A binder to this site had to cover a face built largely of β-strands, where nonpolar side chains lay among charged and polar ones. Burying the first kind is generally rewarding, while burying the second without a partner is costly. The target was a DUF4258 domain-containing protein from Paraburkholderia, and the starting design was a 63-residue minibinder.

Target sequence: MKRTLAAILIALSALCMAQPKPEPQCDRWPTNIAEGRLKKAGMLGNIDYTKTQAMQLASEKIGKEEDGEQLWREVYHITFHETNGNKVKVIAVNDAGEFECSMSAVEVFVVSKHLLSRVENDRMFKQIE

Starting design: QEWIALFSSREGFREALRLAFQQIFGVTAEQFDERYESAREKYGGDDPAAYAELLQMLEERLE

In silico complex, binder last:
């Protein structure tokens, strides 16, 4: 009886240890980076921070650091609410590790209803590269 | 009102959407490609409104 129970417990422990590591939830870092870049580019004015929304759309394992730390590529949908009522929507992509969110630069992609002159649009495109 | 879309890489944007569609809708890469190109065709090609529509599909699923 004790041997049977011990074998079951060992098998269950092995199954638990085989589970994938949890995906990190790292929405604050890409949101802060996107805000800074969009404001610098003149694409984002004053925002109502109580309405800022960020959601993780995807997390994909992309390999490991040299020390064995798992890395994920994470995709965020971020909506900024300007005080004038405009919404500025972005997709942000960054890589995160098990212990920190800033494992790569943040890529920012903007989709918005803002009308811009051709010169302003071209300038902003270069700034968010 | 017109949509604008500003990307550092159009291929990077497409890849980000592919990951999101696969995660949220459970589609294959081929099924995503069909949805992506269908949206572009609806608006006559590379129109920011097509990209706004794709993003709206994700937003509606998450509400």
């Amino acid at each position: 009886m004790k041997r049977t129970l011990a074998a079951i417990l060992i098998a269950l422990s092995a199954l638990c240890m085989a589970q994938p590591k949890p995906e990190p939830q790292c929405d604050r870092w890409p949101t802060n980076i996107a805000e800074g870049r969009l404001k610098k580019a003149g694409m984002l004015g004053n925002i109502d921070y109580t309405k800022t929304q960020a959601m993780q759309l995807a997390s994909e394992k992309i390999g490991k650091e040299e020390d064995g730390e798992q890395l994920w590529r994470e995709v965020y949908h971020i909506t900024f609410h300007e005080t004038n009522g405009n919404k500025v929507k972005v997709i942000a992509v960054n890589d995160a590790g098990e212990f920190e969110c800033s494992m790569s630069a943040v890529e920012v992609f903007v989709v918005s209803k803002h009308l811009l002159s051709r010169v302003e649009n071209d300038r902003m495109f270069k700034q968010i590269e | 009102q017109e949509w604008i879309a500003l990307f550092s890489s159009r291929e990077g944007f497409r890849e980000a959407l592919r990951l999101a569609f696969q995660q949220i809708f459970g589609v294959t890469a081929e099924q995503f490609d069909e949805r992506y190109e269908s949206a572009r065709e609806k608006y006559g090609g590379d129109d920011p409104a097509a990209y706004a529509e794709l993003l709206q599909m994700l937003e509606e699923r998450l509400e």

Every structure and effect on binding described here came from computation, not experiment. Each variant was made from the baseline, the best design up to that point, and compared with it.

## Variant 1: F7Y+S9Q+A16S

The binder's F7, in a strand, rested on the target's F109, which S9 only grazed, while A16 in the first helix lay against the target's V75. The model suggested that F7Y+S9Q+A16S left affinity far lower than before. No reliable bound arrangement emerged. Adding hydroxyls at two nonpolar contacts may have been costly, but the edits could not be separated.

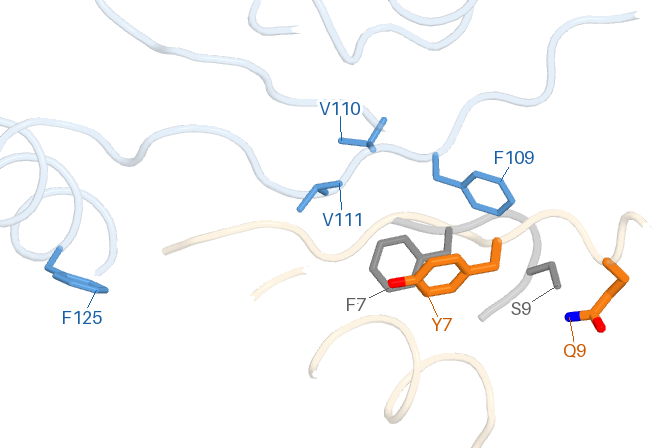
F7Y and S9Q near the target's F109, V110, V111 and F125, with old side chains gray, new ones orange and target residues blue. These views use one predicted model apiece and draw its polar contacts as dashes; the discussion ignores those that don't recur across predictions.

## Variant 2: F7I+L19N+E59W

Besides F7, this variant replaced the binder's L19, which lay across the target's E60, R73 and V75, and E59, which hydrogen-bonded to the target's H77 and formed a salt bridge with its K89. F7I+L19N+E59W was predicted to bind far more loosely than the baseline. The complex could not be modelled with confidence. Losing an aromatic ring, a nonpolar contact and a charge pair together offered several possible causes.

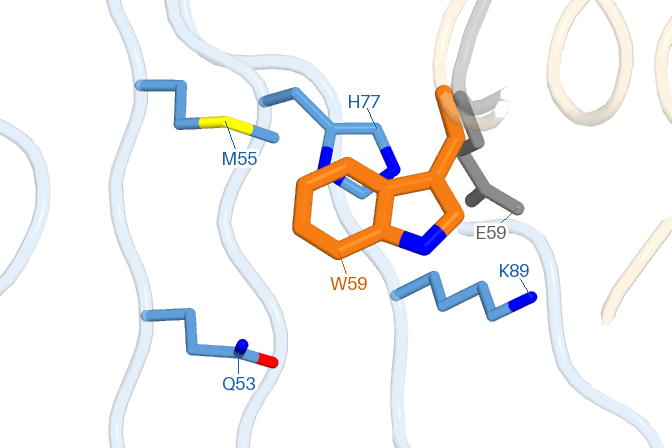
E59W laid onto the earlier design's pose, beside the target's M55, H77 and K89.

## Variant 3: L6P+L19M+L58F

The binder's L6 touched the target's M43 and N121 and made a backbone hydrogen bond with its V110. L19 covered the target's V75, and L58 brushed its L57. With L6P+L19M+L58F in place, predicted binding fell steeply, and again no dependable pose was found. Proline lacks an amide hydrogen and suits strand pairing poorly, making L6P a plausible but unproven cause.

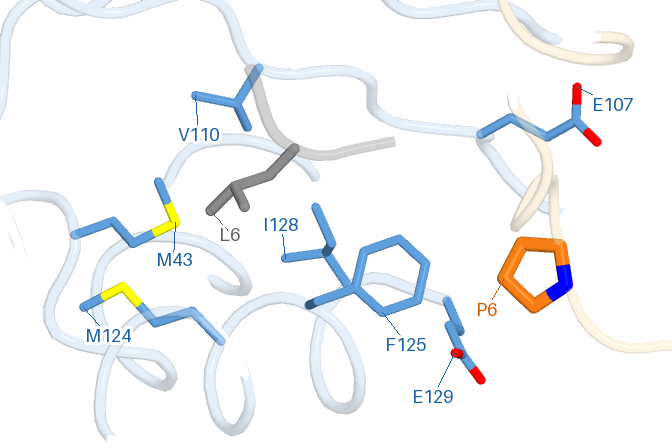
L6P laid onto the earlier design's pose, near the target's M43, V110, M124 and F125.

## Variant 4: W3E

In the binder's N-terminal loop, W3 leaned on the target's V111, S112 and K113. W3E appeared detrimental to modelled binding. The glutamate found no lasting partner, the binder shifted, and the backbone hydrogen bonds from I4 to the target's S112 and from L6 to its V110 disappeared. A charge here may have unsettled the neighbouring strand.

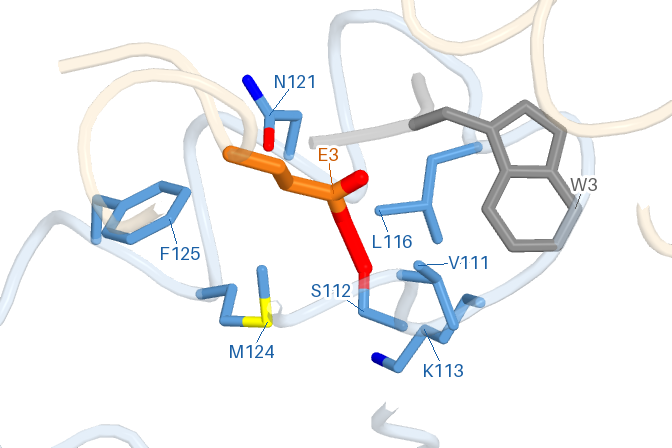
W3E with the old binder laid onto the new pose, near the target's V111, S112 and K113.

## Variant 5: A5V+L55Y+L62I

The binder's A5 skimmed the target's V110 and V111. In the third helix, L55 met the target's H77, K89, I91 and V111, and L62 met its M55 and L57. The binder bearing A5V+L55Y+L62I was predicted to engage the target more tightly, and it became the baseline.

Y55 kept the nonpolar contacts with I91 and V111 and hydrogen-bonded to the target's H77, as E59 had formerly done. I62 also reached H77, while V5 still touched only lightly. New salt bridges joined the binder's E15 and E63 to the target's R73 and K89, respectively. Tyrosine's ring and hydroxyl seemed well matched to this mixed patch, although no edit could be credited alone.

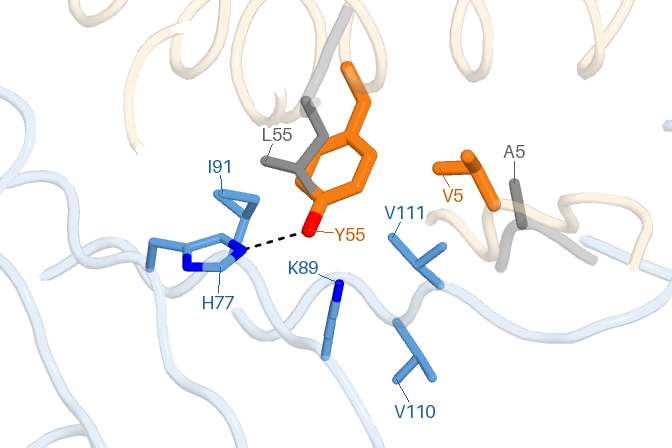
L55Y and A5V with the target's H77, K89, I91, V110 and V111.

## Variant 6: L6R+D46E+I62L

The binder's L6 now lay against the target's V110 and F125, D46 grazed its R118, and I62 contacted its M55, L57 and H77. The model suggested that L6R+D46E+I62L lowered affinity. R6 extended among the target's M43, M124, F125 and I128, E46 made no steady contact, and L62 kept the same partners. The salt bridge from E63 was lost. Placing a charge among nonpolar residues may have outweighed arginine's extra reach.

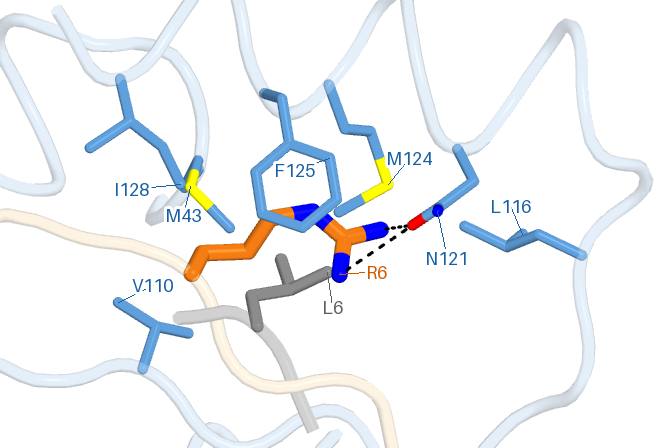
L6R among the target's M43, V110, M124, F125 and I128.

## Variant 7: F7W+F13E+A20S

The binder's F7 was only lightly engaged, near the target's F109, N121 and F125. In the first helix, F13 covered the target's I91 and F109, and A20 touched its L57. F7W+F13E+A20S was predicted to bind much more loosely than the baseline.

The pose moved, and W7 reached the target's R37, V108 and F125, pairing its backbone with V108. S20 stayed on L57, but E13 lost I91 and Y55 lost its bond to H77. A carboxylate on a hydrophobic patch was a likely liability, which left the merit of W7 unknown.

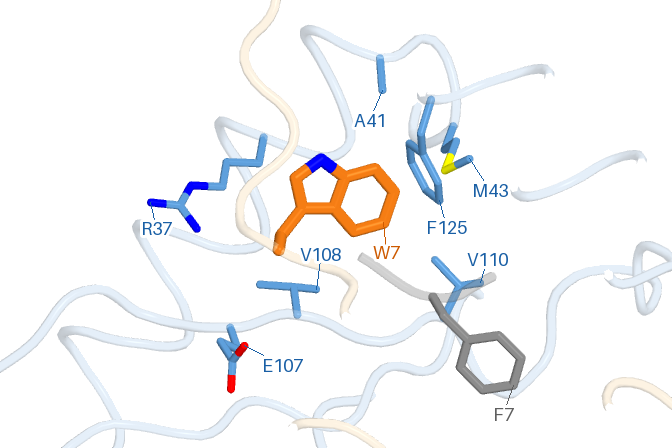
F7W with the old binder laid onto the new pose, near the target's R37, V108 and F125.

## Variant 8: L19Y+Y55H+E63Q

These edits replaced the binder's L19 over the target's V75, Y55 at its H77, and E63, paired with its K89. With L19Y+Y55H+E63Q in place, computed binding dropped sharply. Y19 retained leucine's partners and H55 still hydrogen-bonded to H77, while Q63 lost the salt bridge. So much was preserved that the contacts did not explain the size of the drop.

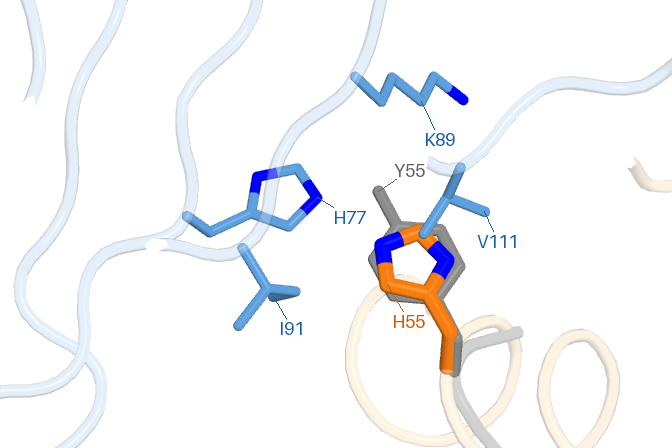
Y55H beside the target's H77, K89, I91 and V111.

## Variant 9: G12V+A49Y+L58F

The binder's G12 lay just within reach of the target's E107 and F109, A49 had no regular partner, and L58 rested on the target's L57. G12V+A49Y+L58F appeared strongly detrimental to predicted binding. All three larger residues added contact: V12 with the target's E107 and F109, Y49 faintly with its N121 and D122, and F58 with its I91. However, the binder's E15 came close to the target's like-charged E60. The extra bulk may have disturbed the seating of the helices.

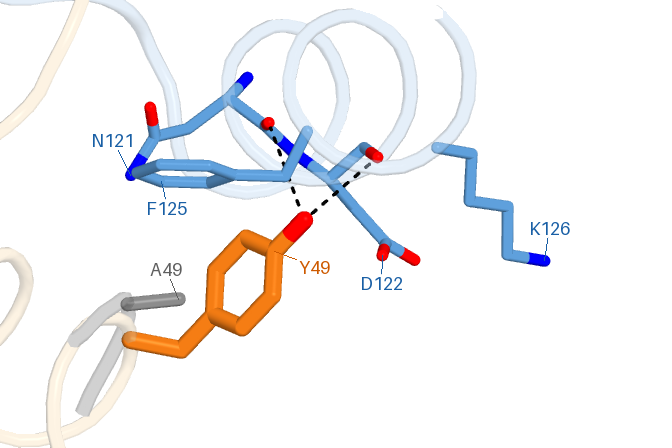
A49Y with the old binder laid onto the new pose, near the target's N121, D122 and F125.

## Variant 10: W3F

In this baseline, the binder's W3 merely skirted the target's residues V111 to L115. The binder bearing W3F was expected to engage the target about as tightly as before, and the edit was not kept. F3 brushed the target's S112, K113 and L115, suggesting that ring size mattered little in so loose a contact.

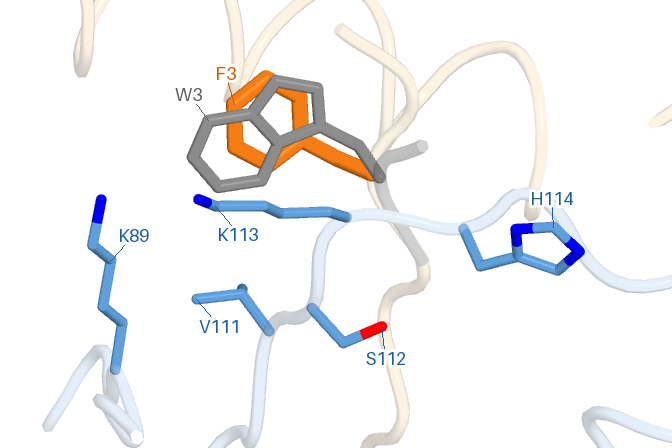
W3F near the target's V111, S112, K113 and H114.

## Variant 11: L19E

The binder's L19 spanned the target's V75 and the charged E60 and R73. The model suggested that L19E left affinity far lower than before. E19 still touched V75, but it sat close to E60 and formed no salt bridge with R73. Repulsion and the partial burial of a charge probably both contributed.

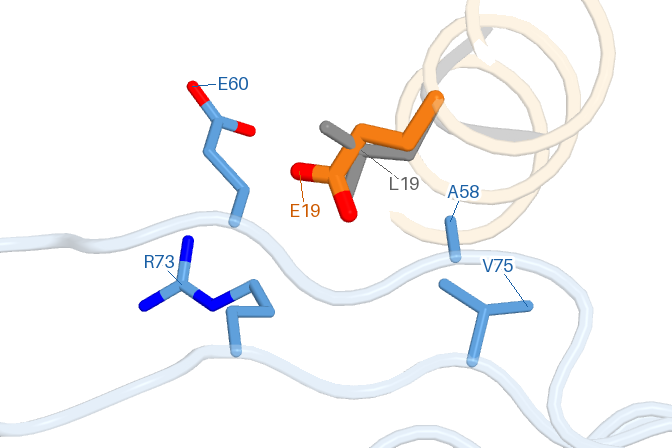
L19E among the target's A58, E60, R73 and V75.

## Variant 12: E2Q+R10Y+I62Q

The binder's E2 made a backbone hydrogen bond with the target's K113, R10 lay near the like-charged R118, and I62 touched the target's M55, L57 and H77. E2Q+R10Y+I62Q was predicted to bind more loosely than the baseline. Y10 settled against R118 and N121, but Q2 lost the backbone bond, Q62 kept only M55, and E63 lost its salt bridge. These losses may have outweighed the relief of repulsion.

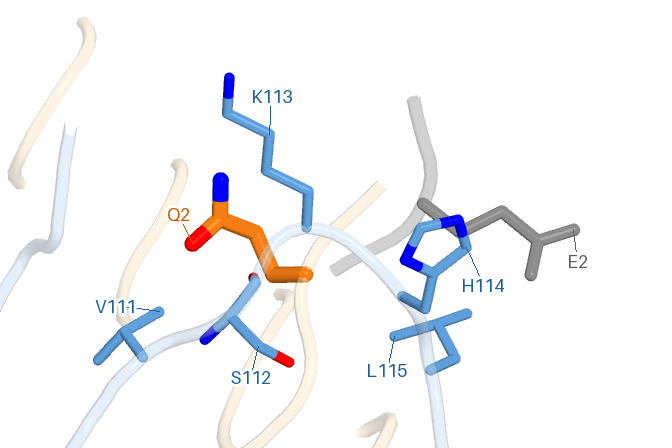
E2Q with the old binder laid onto the new pose, along the target's V111 to L115.

## Variant 13: R18L

The binder's R18, in the first helix, made only glancing contact with the target's E60. With R18L in place, predicted binding stayed about level, and the baseline stood. L18 had no steady partner, as suited a peripheral position. The bridge between the binder's E63 and the target's K89 also vanished, so its loss was unlikely to explain the earlier declines by itself.

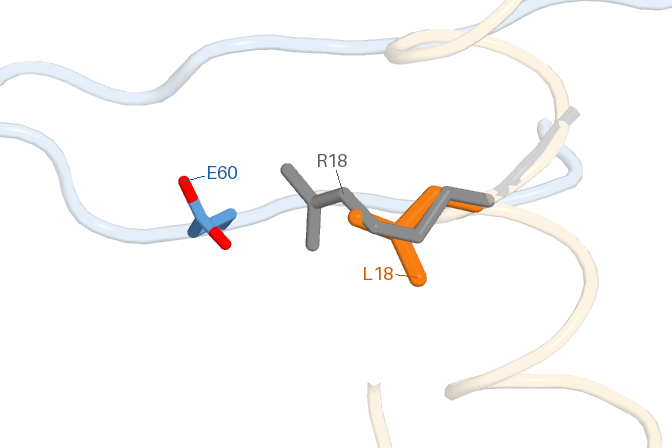
R18L near the target's E60.

## Variant 14: F13Q

The ring of the binder's F13 lay over the target's I91 and F109. F13Q appeared detrimental to computed binding. Glutamine kept F109 but lost I91, just as glutamate had. This isolated edit suggested that the patch favored a broad hydrophobic side chain, even over an uncharged polar one.

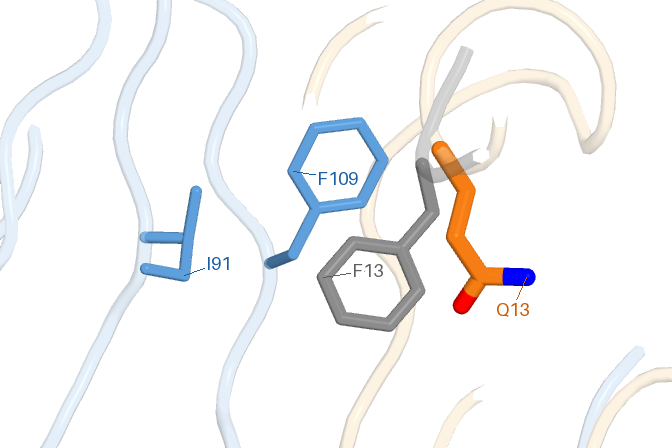
F13Q beside the target's I91 and F109.

## Variant 15: W3Q+Q23R+P48M

The binder's W3 skimmed the target's loop around S112, Q23 touched its L57 and A58, and P48 grazed its R118. The binder bearing W3Q+Q23R+P48M was predicted to engage the target more tightly, and it became the baseline.

R23 formed a salt bridge with the target's E23 while staying against A58. Q3 and I4 each gained a hydrogen bond to the target's S112 involving the backbone, and M48 only brushed its N121. Either the charge pair or the loop bonds could have helped. Position 3 evidently did not require a ring.

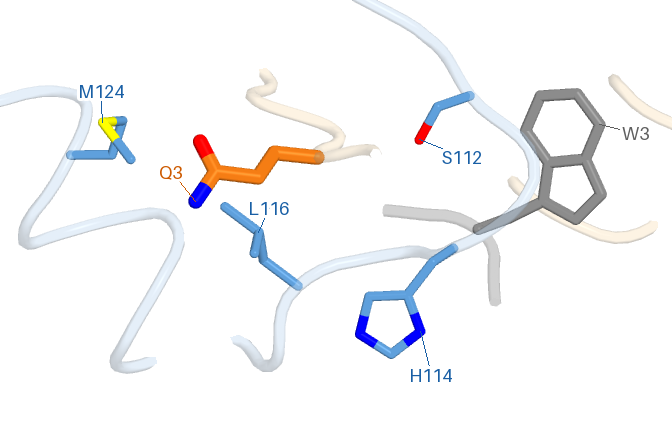
W3Q with the old binder laid onto the new pose, near the target's S112, H114 and L116.

## Variant 16: E15Q+L19P+L58M

The binder's E15 was paired with the target's R73, L19 covered its V75, and L58 rested on its L57. The model suggested that E15Q+L19P+L58M greatly lowered affinity. Q15 lost the salt bridge, P19 lost R73 and V75, and M58 scarcely reached L57. The binder's I24 also left L57, and both new bonds to S112 disappeared. Proline probably distorted the first helix, though it did not act alone.

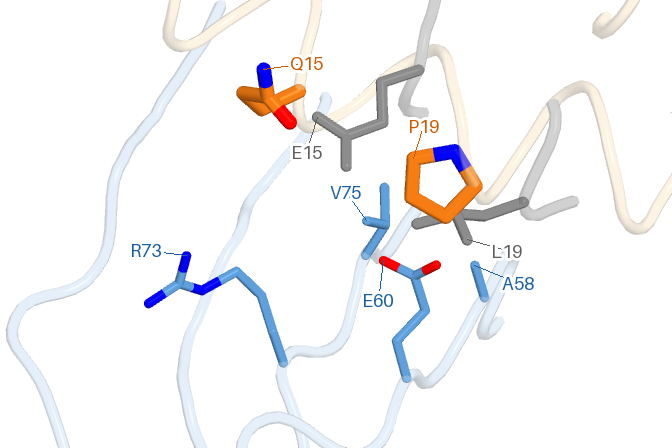
L19P and E15Q near the target's A58, E60, R73 and V75.

## Variant 17: S8G

The binder's S8, in the loop just after the strand, touched the target's F125. S8G was predicted to bind more tightly and was carried forward. G8 itself only grazed the target's E107, V108 and F109, and the bonds from Q3 and I4 to its S112 were lost. The neighbouring F7, however, left F109 for a nonpolar cluster formed by the target's L38, A41 and M43. Glycine's backbone freedom probably let the strand reposition and bury that ring.

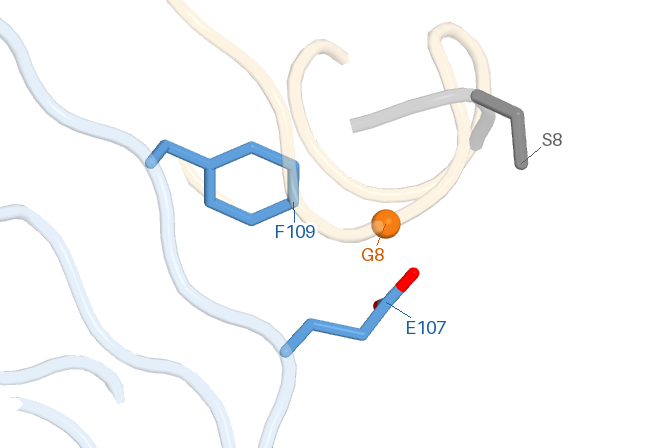
S8G with the old binder laid onto the new pose, near the target's E107 and F109.

## Variant 18: A16Y

The methyl group of the binder's A16 sat against the target's V75. With A16Y in place, predicted binding fell. Tyrosine reached the target's V75, V93, E107 and F109 and hydrogen-bonded to E107, so the contacts alone did not account for the decline. The large ring may have crowded a closely fitted helix.

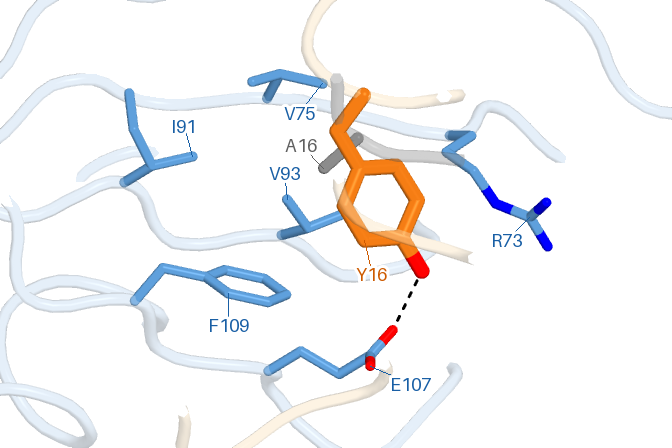
A16Y among the target's V75, V93, E107 and F109.

## What the target favored

The best design overall was variant 17, which carried W3Q+A5V+S8G+Q23R+P48M+L55Y+L62I. It had a confidently modelled interface and was predicted to bind far better than the starting design.

Final design: QEQIVLFGSREGFREALRLAFQRIFGVTAEQFDERYESAREKYGGDDMAAYAELYQMLEERIE

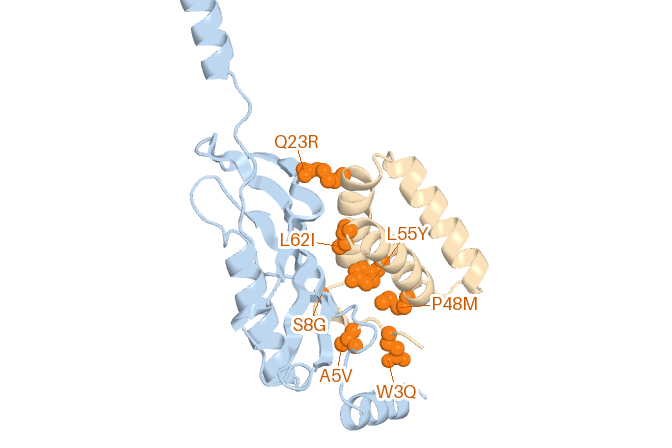
The final complex, with the target pale blue, the binder pale orange and the side chains that differ from the start as orange spheres.

The predictions favored a short binder strand paired with the target's own, V5 bonding through its backbone to the target's V110 and F7 to its V108. Glycine at position 8 appeared to let the aromatic F7 settle against the target's L38, A41 and M43.

In the first helix, single edits supported a large hydrophobic residue at 13 over the target's I91 and F109, a small one at 16 against its V75, and leucine over glutamate at 19. With less direct evidence, the third helix was best served by tyrosine at 55, bonded to the target's H77, and a branched nonpolar residue at 62 against its M55 and L57. Complementary charges bordered this core: the binder's E15 met the target's R73, R23 met its E23, and E59 and E63 met its K89, although the E63 bridge seemed dispensable.

The predictions discouraged acidic residues at 3 and 19, polar ones at 13, tyrosine at 16 and, more tentatively, proline within the strand or first helix. Larger side chains that simply touched more of the target were no guarantee of better predicted binding.